The target is a TNase-like domain-containing protein from Bacillota, and the sequence used may cover only one of its domains. The binding site is largely helical, with adjoining loops, and combines a hydrophobic patch with acidic and other polar side chains.

Target sequence: MRKLMILFLISFLLFGCSTQTSKEPIILSACIDGDTARFENIGRVRFLYIDTPEVYPQMQPFGQQAADFTCDLLKNASVIYIEYDGEREDKYGRVLGWIWVDDLLLQEEIVSAGLVNRFYDYDYPKYKSRIDQAYRNAKKDKVGMFK

Starting design, a 65-residue minibinder: DNAKILLLIRRARALARRQGRTRNVRRFSEYERKIRAGTATRRDYVRAHRLLLLYPAAYDPNFPD

A model of the two together, with the target as the first chain:
Amino acid sequence: MRKLMILFLISFLLFGCSTQTSKEPIILSACIDGDTARFENIGRVRFLYIDTPEVYPQMQPFGQQAADFTCDLLKNASVIYIEYDGEREDKYGRVLGWIWVDDLLLQEEIVSAGLVNRFYDYDYPKYKSRIDQAYRNAKKDKVGMFK
Amino acid sequence: DNAKILLLIRRARALARRQGRTRNVRRFSEYERKIRAGTATRRDYVRAHRLLLLYPAAYDPNFPD
Repeated sequence: MRKLMILFLISFLLFGCSTQTSKEPIILSACIDGDTARFENIGRVRFLYIDTPEVYPQMQPFGQQAADFTCDLLKNASVIYIEYDGEREDKYGRVLGWIWVDDLLLQEEIVSAGLVNRFYDYDYPKYKSRIDQAYRNAKKDKVGMFK
Repeated sequence: DNAKILLLIRRARALARRQGRTRNVRRFSEYERKIRAGTATRRDYVRAHRLLLLYPAAYDPNFPD
């Protein structure tokens, strides 16, 4: 009986290790710009909440910097995750998500670098508080476009 | 593929050298070394890009290479 109880407890602990995750691993297939990239199987992903300067059809100031920043973080991640929040797709058929490059929230890193000055708010954005604080810090510290 | 970031680092290091920013020259050289060696972390890429943003001329497609 004691050996059977120990084996049962070990089995129960192993089951508990992978019950739920809100993040799904994804694989980069192409860089596009600072707030959009293409991933295998899910296609174009528009990163939630942030709006980086455009590179197309007209290159805006900091557009290339945001595109290069985003692309390098995605290309050099060991793993990339998408985390869904609210609507799954926009009206253009782009998948919407929070993007994690390893343990870094990509939107937070882009905003912290001073590469975002506009936001697409929606009902209860999961990381709004973190992103808004990163934005205030980037302005205060005069980084990126806020020099 | 690190070709773009290494190009930007080379350009920005040259600008930093012209400005007498010897610490930034050393920082760019250290990031280049880590990237070429495959030892750069995700935070190293973030920091390298933040340093590059101090040198907007490095992103100019007409930069004299």

All structures and effects described here come from computation rather than experiment. Each step mutates the reference, the best design so far, and is compared with it. The binder initially meets the target mainly through helix 3, with further contacts from helix 1 and the terminal loops.

## Step 1: H49N

Binder His49, in helix 3, packs against target Asp68, Phe69 and Asp72 and hydrogen-bonds to Asp72. The variant underperforms severely in silico, with no reliable binding pose. Asparagine can still hydrogen-bond, but probably cannot replace the packing of the imidazole ring.

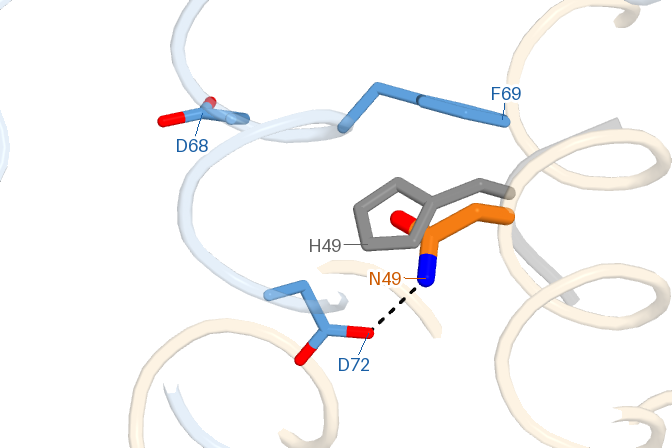
H49N beside target Asp68, Phe69 and Asp72, with the old side chain gray, the new one orange and target residues blue. In every panel, a dashed line is a polar contact in that particular model; a bond that most other predictions lack is treated as absent in the text.

## Step 2: R43N and R50Y

In helix 3, binder Arg43 grazes target Leu104, while Arg50 rests against target Ser112. Together the mutations are predicted to diminish binding sharply, and the binder cannot be placed confidently. Losing two positive charges near an acidic surface may matter, but their effects cannot be separated.

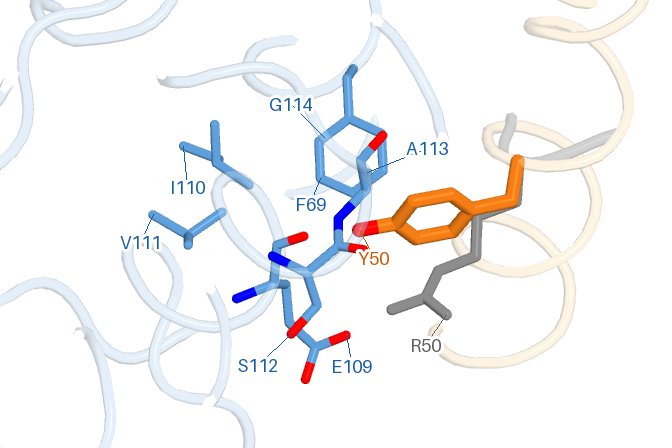
R50Y near target Glu109, Ser112 and Ala113.

## Step 3: I5Y

Binder Ile5, in helix 1, makes only marginal contact with target Asp72. With tyrosine, the modelled interface deteriorates greatly and the pose becomes uncertain. Even this peripheral position may lack room for a large ring.

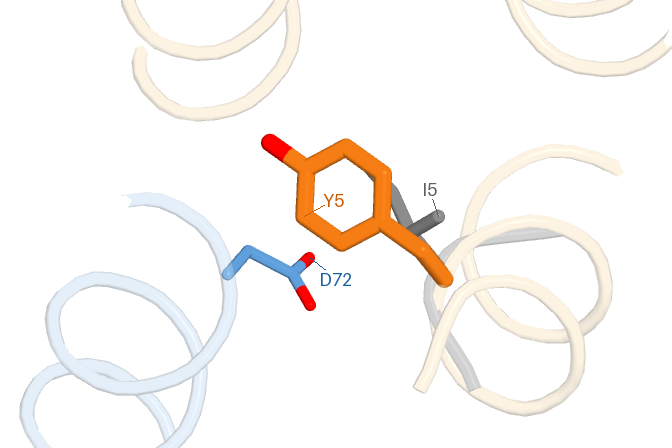
I5Y beside target Asp72.

## Step 4: L53H

Binder Leu53, in helix 3, lies against target Gln65 and Leu115. Histidine strongly underperforms in silico, leaving no dependable pose. A flat, polar ring is probably a poor substitute for an aliphatic side chain next to target Leu115.

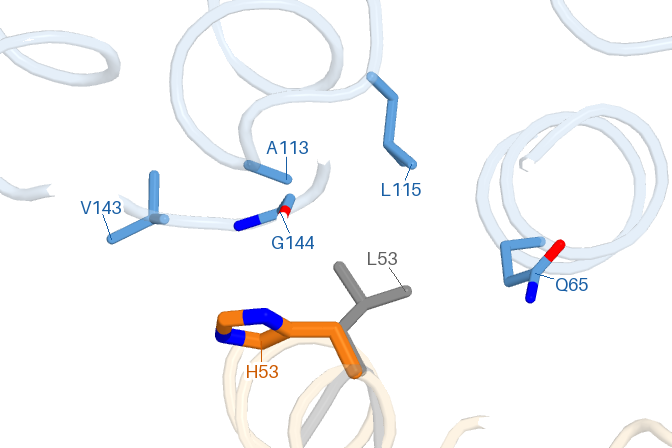
L53H near target Gln65, Ala113 and Leu115.

## Step 5: V46L and L53Y

Binder Val46, in helix 3, covers target Phe69 and Leu73, and binder Leu53 contacts target Gln65 and Leu115. The modelled interface deteriorates severely, with no credible arrangement of the chains. Both replacements are larger and may fit badly, although either could be responsible.

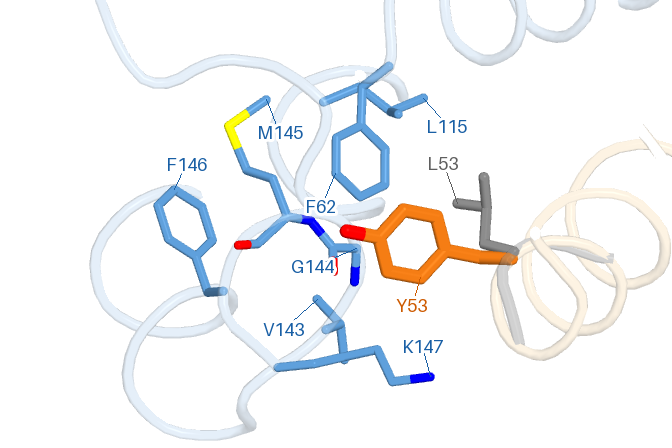
L53Y near target Phe62, Leu115 and Val143.

## Step 6: N2Y and H49S

Binder Asn2, in the N-terminal loop, brushes target Asn76, while binder His49 sits against target Asp68, Phe69 and Asp72. The pair is predicted to diminish binding greatly and yields no trustworthy pose. Loss of the histidine ring could suffice, as in step 1, but N2Y may contribute.

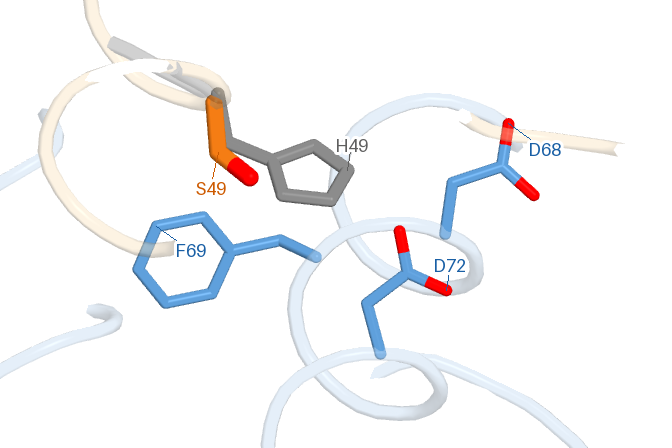
H49S beside target Asp68, Phe69 and Asp72.

## Step 7: I5R and L54F

Binder Ile5 lightly contacts target Asp72, and Leu54 in helix 3 just reaches target Lys147. This variant underperforms by a wide margin in silico, and its placement is unresolved. Arginine could in principle pair with the aspartate, but added bulk at either position may outweigh that.

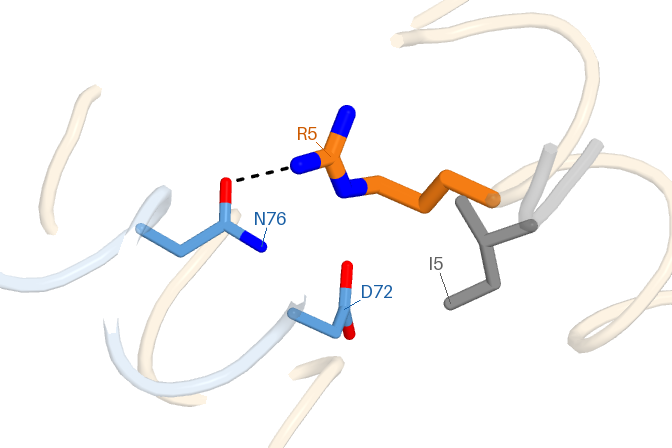
I5R near target Asp72 and Asn76.

## Step 8: I5Y and L8E

In helix 1, binder Ile5 and Leu8 skim target Asp72 and Asp68, respectively. The modelled interface deteriorates drastically, and no convincing pose emerges. I5Y does this alone, so any repulsion between the new glutamate and target Asp68 remains conjecture.

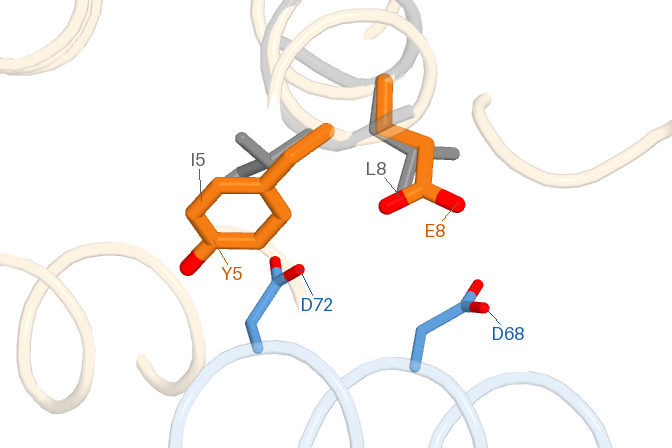
I5Y and L8E beside target Asp68 and Asp72.

## Step 9: V46I

Binder Val46 sits on the hydrophobic patch formed by target Phe69 and Leu73. Isoleucine outperforms it in silico, and the variant becomes the reference. Ile46 keeps those contacts and also reaches target Glu109, while binder Arg42 stops packing against target Ala77. The extra carbon probably fills the space better while preserving valine's β-branched shape.

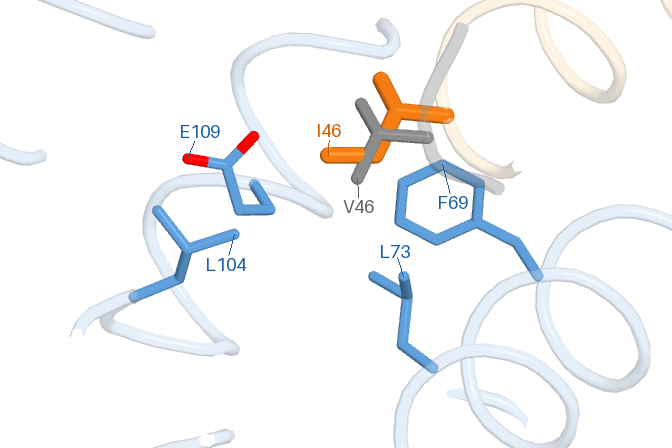
V46I among target Phe69, Leu73, Leu104 and Glu109.

## Step 10: L8K and E30R

Binder Leu8 has little contact with target Asp68, and Glu30 in helix 2 has no persistent target partner. The pair is predicted to boost binding, and both mutations are carried forward. Lys8 forms a salt bridge with target Asp68, against which binder Lys4 no longer packs, while Arg30 makes no stable contact. Added positive charge may suit this acidic site, but the step isolates neither mutation.

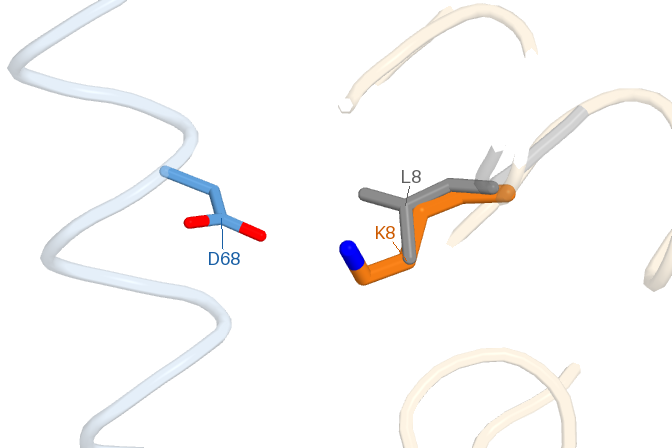
L8K beside target Asp68.

## Step 11: N62D

Binder Asn62, in the C-terminal loop, has no lasting contact with the target. The modelled interface is essentially unchanged, so the reference stands. Aspartate also finds no partner, which probably explains why its charge is tolerated.

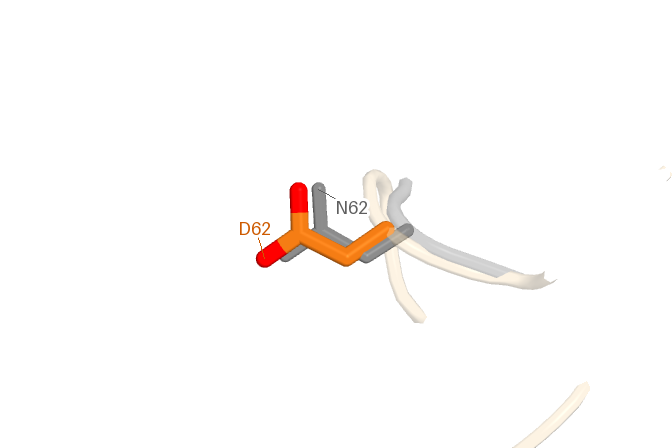
N62D, with no target residue close enough to be drawn.

## Step 12: I5H and I46D

Binder Ile5 borders target Asp72, while Ile46 packs against target Phe69, Leu73 and Glu109. Predicted binding diminishes steeply, and the pose is no longer well defined. A carboxylate facing hydrophobic residues and a glutamate is likely costly, though the ring at position 5 may also interfere.

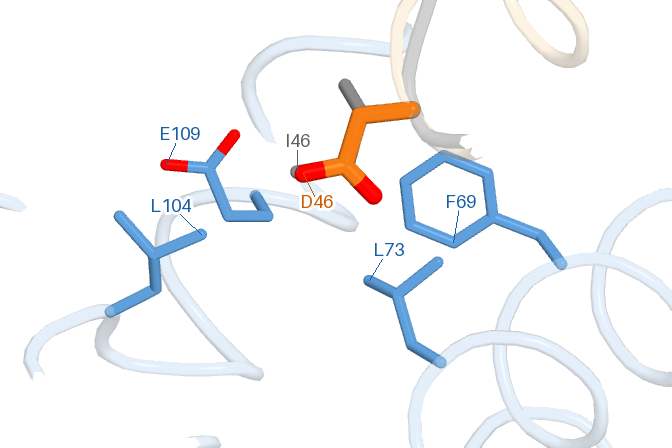
I46D among target Phe69, Leu73, Leu104 and Glu109.

## Step 13: K8L

This reversion replaces binder Lys8, which forms a salt bridge with target Asp68. The variant performs comparably in silico, and the reference keeps lysine. Leu8 only grazes target Asp68, but binder Lys4 resumes packing there, perhaps compensating. The salt bridge thus appears dispensable, and E30R may contribute to the gain in step 10 in a way the contacts do not explain.

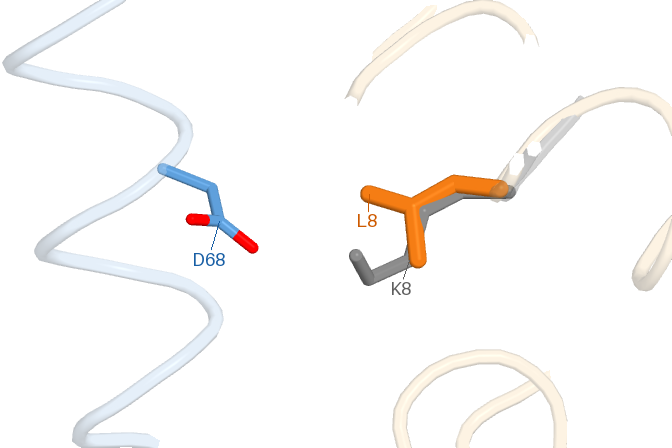
K8L beside target Asp68.

## Step 14: R43W and L53P

In the current reference, binder Arg43 packs against target Leu104, and Leu53 against target Gln65, Ala113 and Leu115. The double mutant falls far short of the reference in silico, without a reliable pose. Proline may distort helix 3, while tryptophan adds bulk and removes a charge, so the cause is ambiguous.

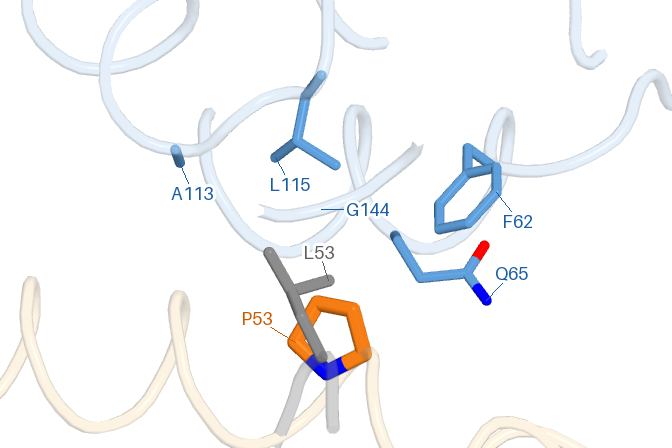
L53P near target Gln65, Ala113 and Leu115.

## Step 15: I5T

Binder Ile5 lies at the edge of the interface, scarcely meeting target Asp72. Predicted binding stays about level, and the mutation is not retained. Thr5 hydrogen-bonds to target Asp72, with no evident net benefit. Its compact, β-branched shape may be why it is tolerated where tyrosine is not.

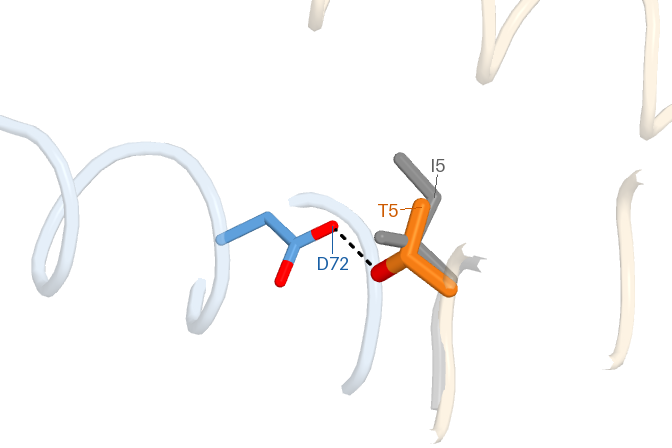
I5T beside target Asp72.

## Step 16: H49L and L53Q

Binder His49 contacts target Asp68, Phe69 and Asp72, and binder Leu53 contacts target Gln65, Ala113 and Leu115. The modelled interface deteriorates profoundly, leaving the binder's position in doubt. Leucine cannot hydrogen-bond to target Asp72, and glutamine brings polarity to a largely nonpolar spot. Either could explain the loss.

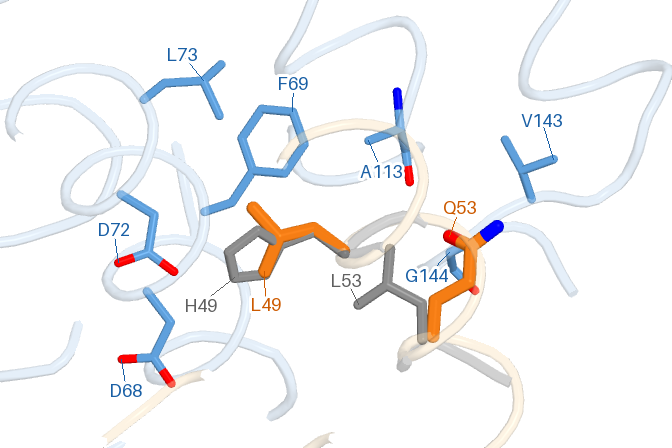
H49L and L53Q near target Asp68, Phe69, Asp72 and Ala113.

## Step 17: L53T

Binder Leu53 nestles among target Gln65, Ala113 and Leu115. Threonine underperforms in silico, though less severely than the other variants at this position. Thr53 packs against target Gly144 instead. Binder Arg50 gains contact with target Ala113 and Val143, and binder Tyr59 with target Gln64, while the Lys8 salt bridge disappears. The binder seems to shift around the shorter side chain without making up for leucine's packing.

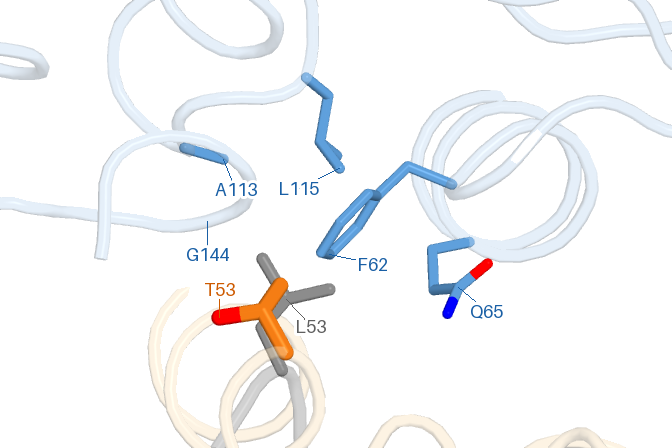
L53T near target Gln65, Ala113, Leu115 and Gly144.

## Step 18: R42S

Binder Arg42, in helix 3, packs against target Val101, Asp102 and Leu104 and forms a salt bridge with Asp102. Serine is predicted to boost binding substantially, and the variant becomes the reference. Ser42 keeps only a hydrogen bond to target Asp102, so the contacts alone do not explain the gain. The smaller side chain may relieve crowding and let the helix settle.

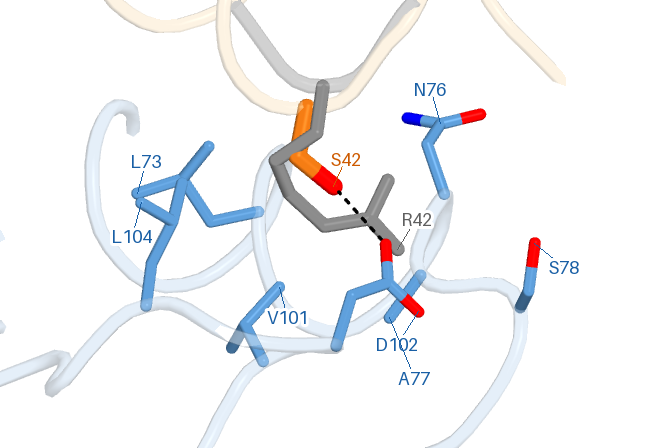
R42S near target Val101, Asp102 and Leu104.

## Final design

The best design carries L8K, E30R, R42S and V46I. It far outperforms the starting design in silico, and its interface is predicted with confidence.

Final sequence: DNAKILLKIRRARALARRQGRTRNVRRFSRYERKIRAGTATSRDYIRAHRLLLLYPAAYDPNFPD

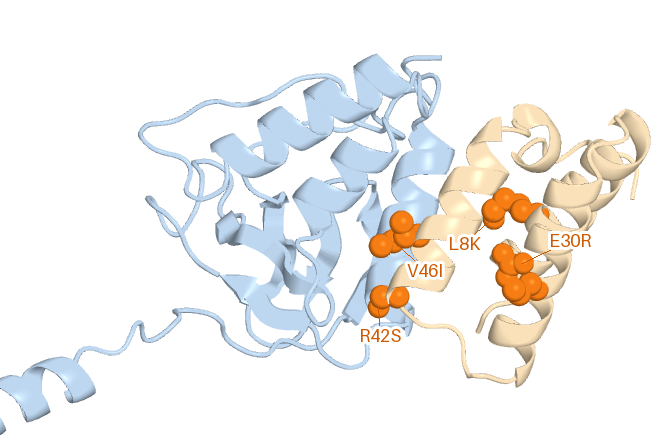
The final complex, with the target pale blue, the binder pale orange and side chains that differ from the start as orange spheres.

## What the target favors

The predictions favor an interface carried by binder helix 3. Position 46 suits isoleucine, covering target Phe69 and Leu73. Position 49 suits histidine, which both packs and hydrogen-bonds to target Asp72, and position 53 suits leucine, against target Gln65 and Leu115. At position 42, a small hydrogen-bonding serine facing target Asp102 is preferred to arginine.

Around this core in the final model, binder Arg43 forms a salt bridge with target Asp103, binder Tyr45 hydrogen-bonds to target Asn76, and binder Tyr59 rests against target Gln65, although none is tested alone. Position 8 accepts lysine or leucine, and position 5 a compact isoleucine or threonine.

The predictions argue against replacing binder His49 or Leu53, against bulky residues at position 5 and, less certainly, against an acidic residue at position 46. Overall, they reward side chains that fit the available space more consistently than added salt bridges or hydrogen bonds.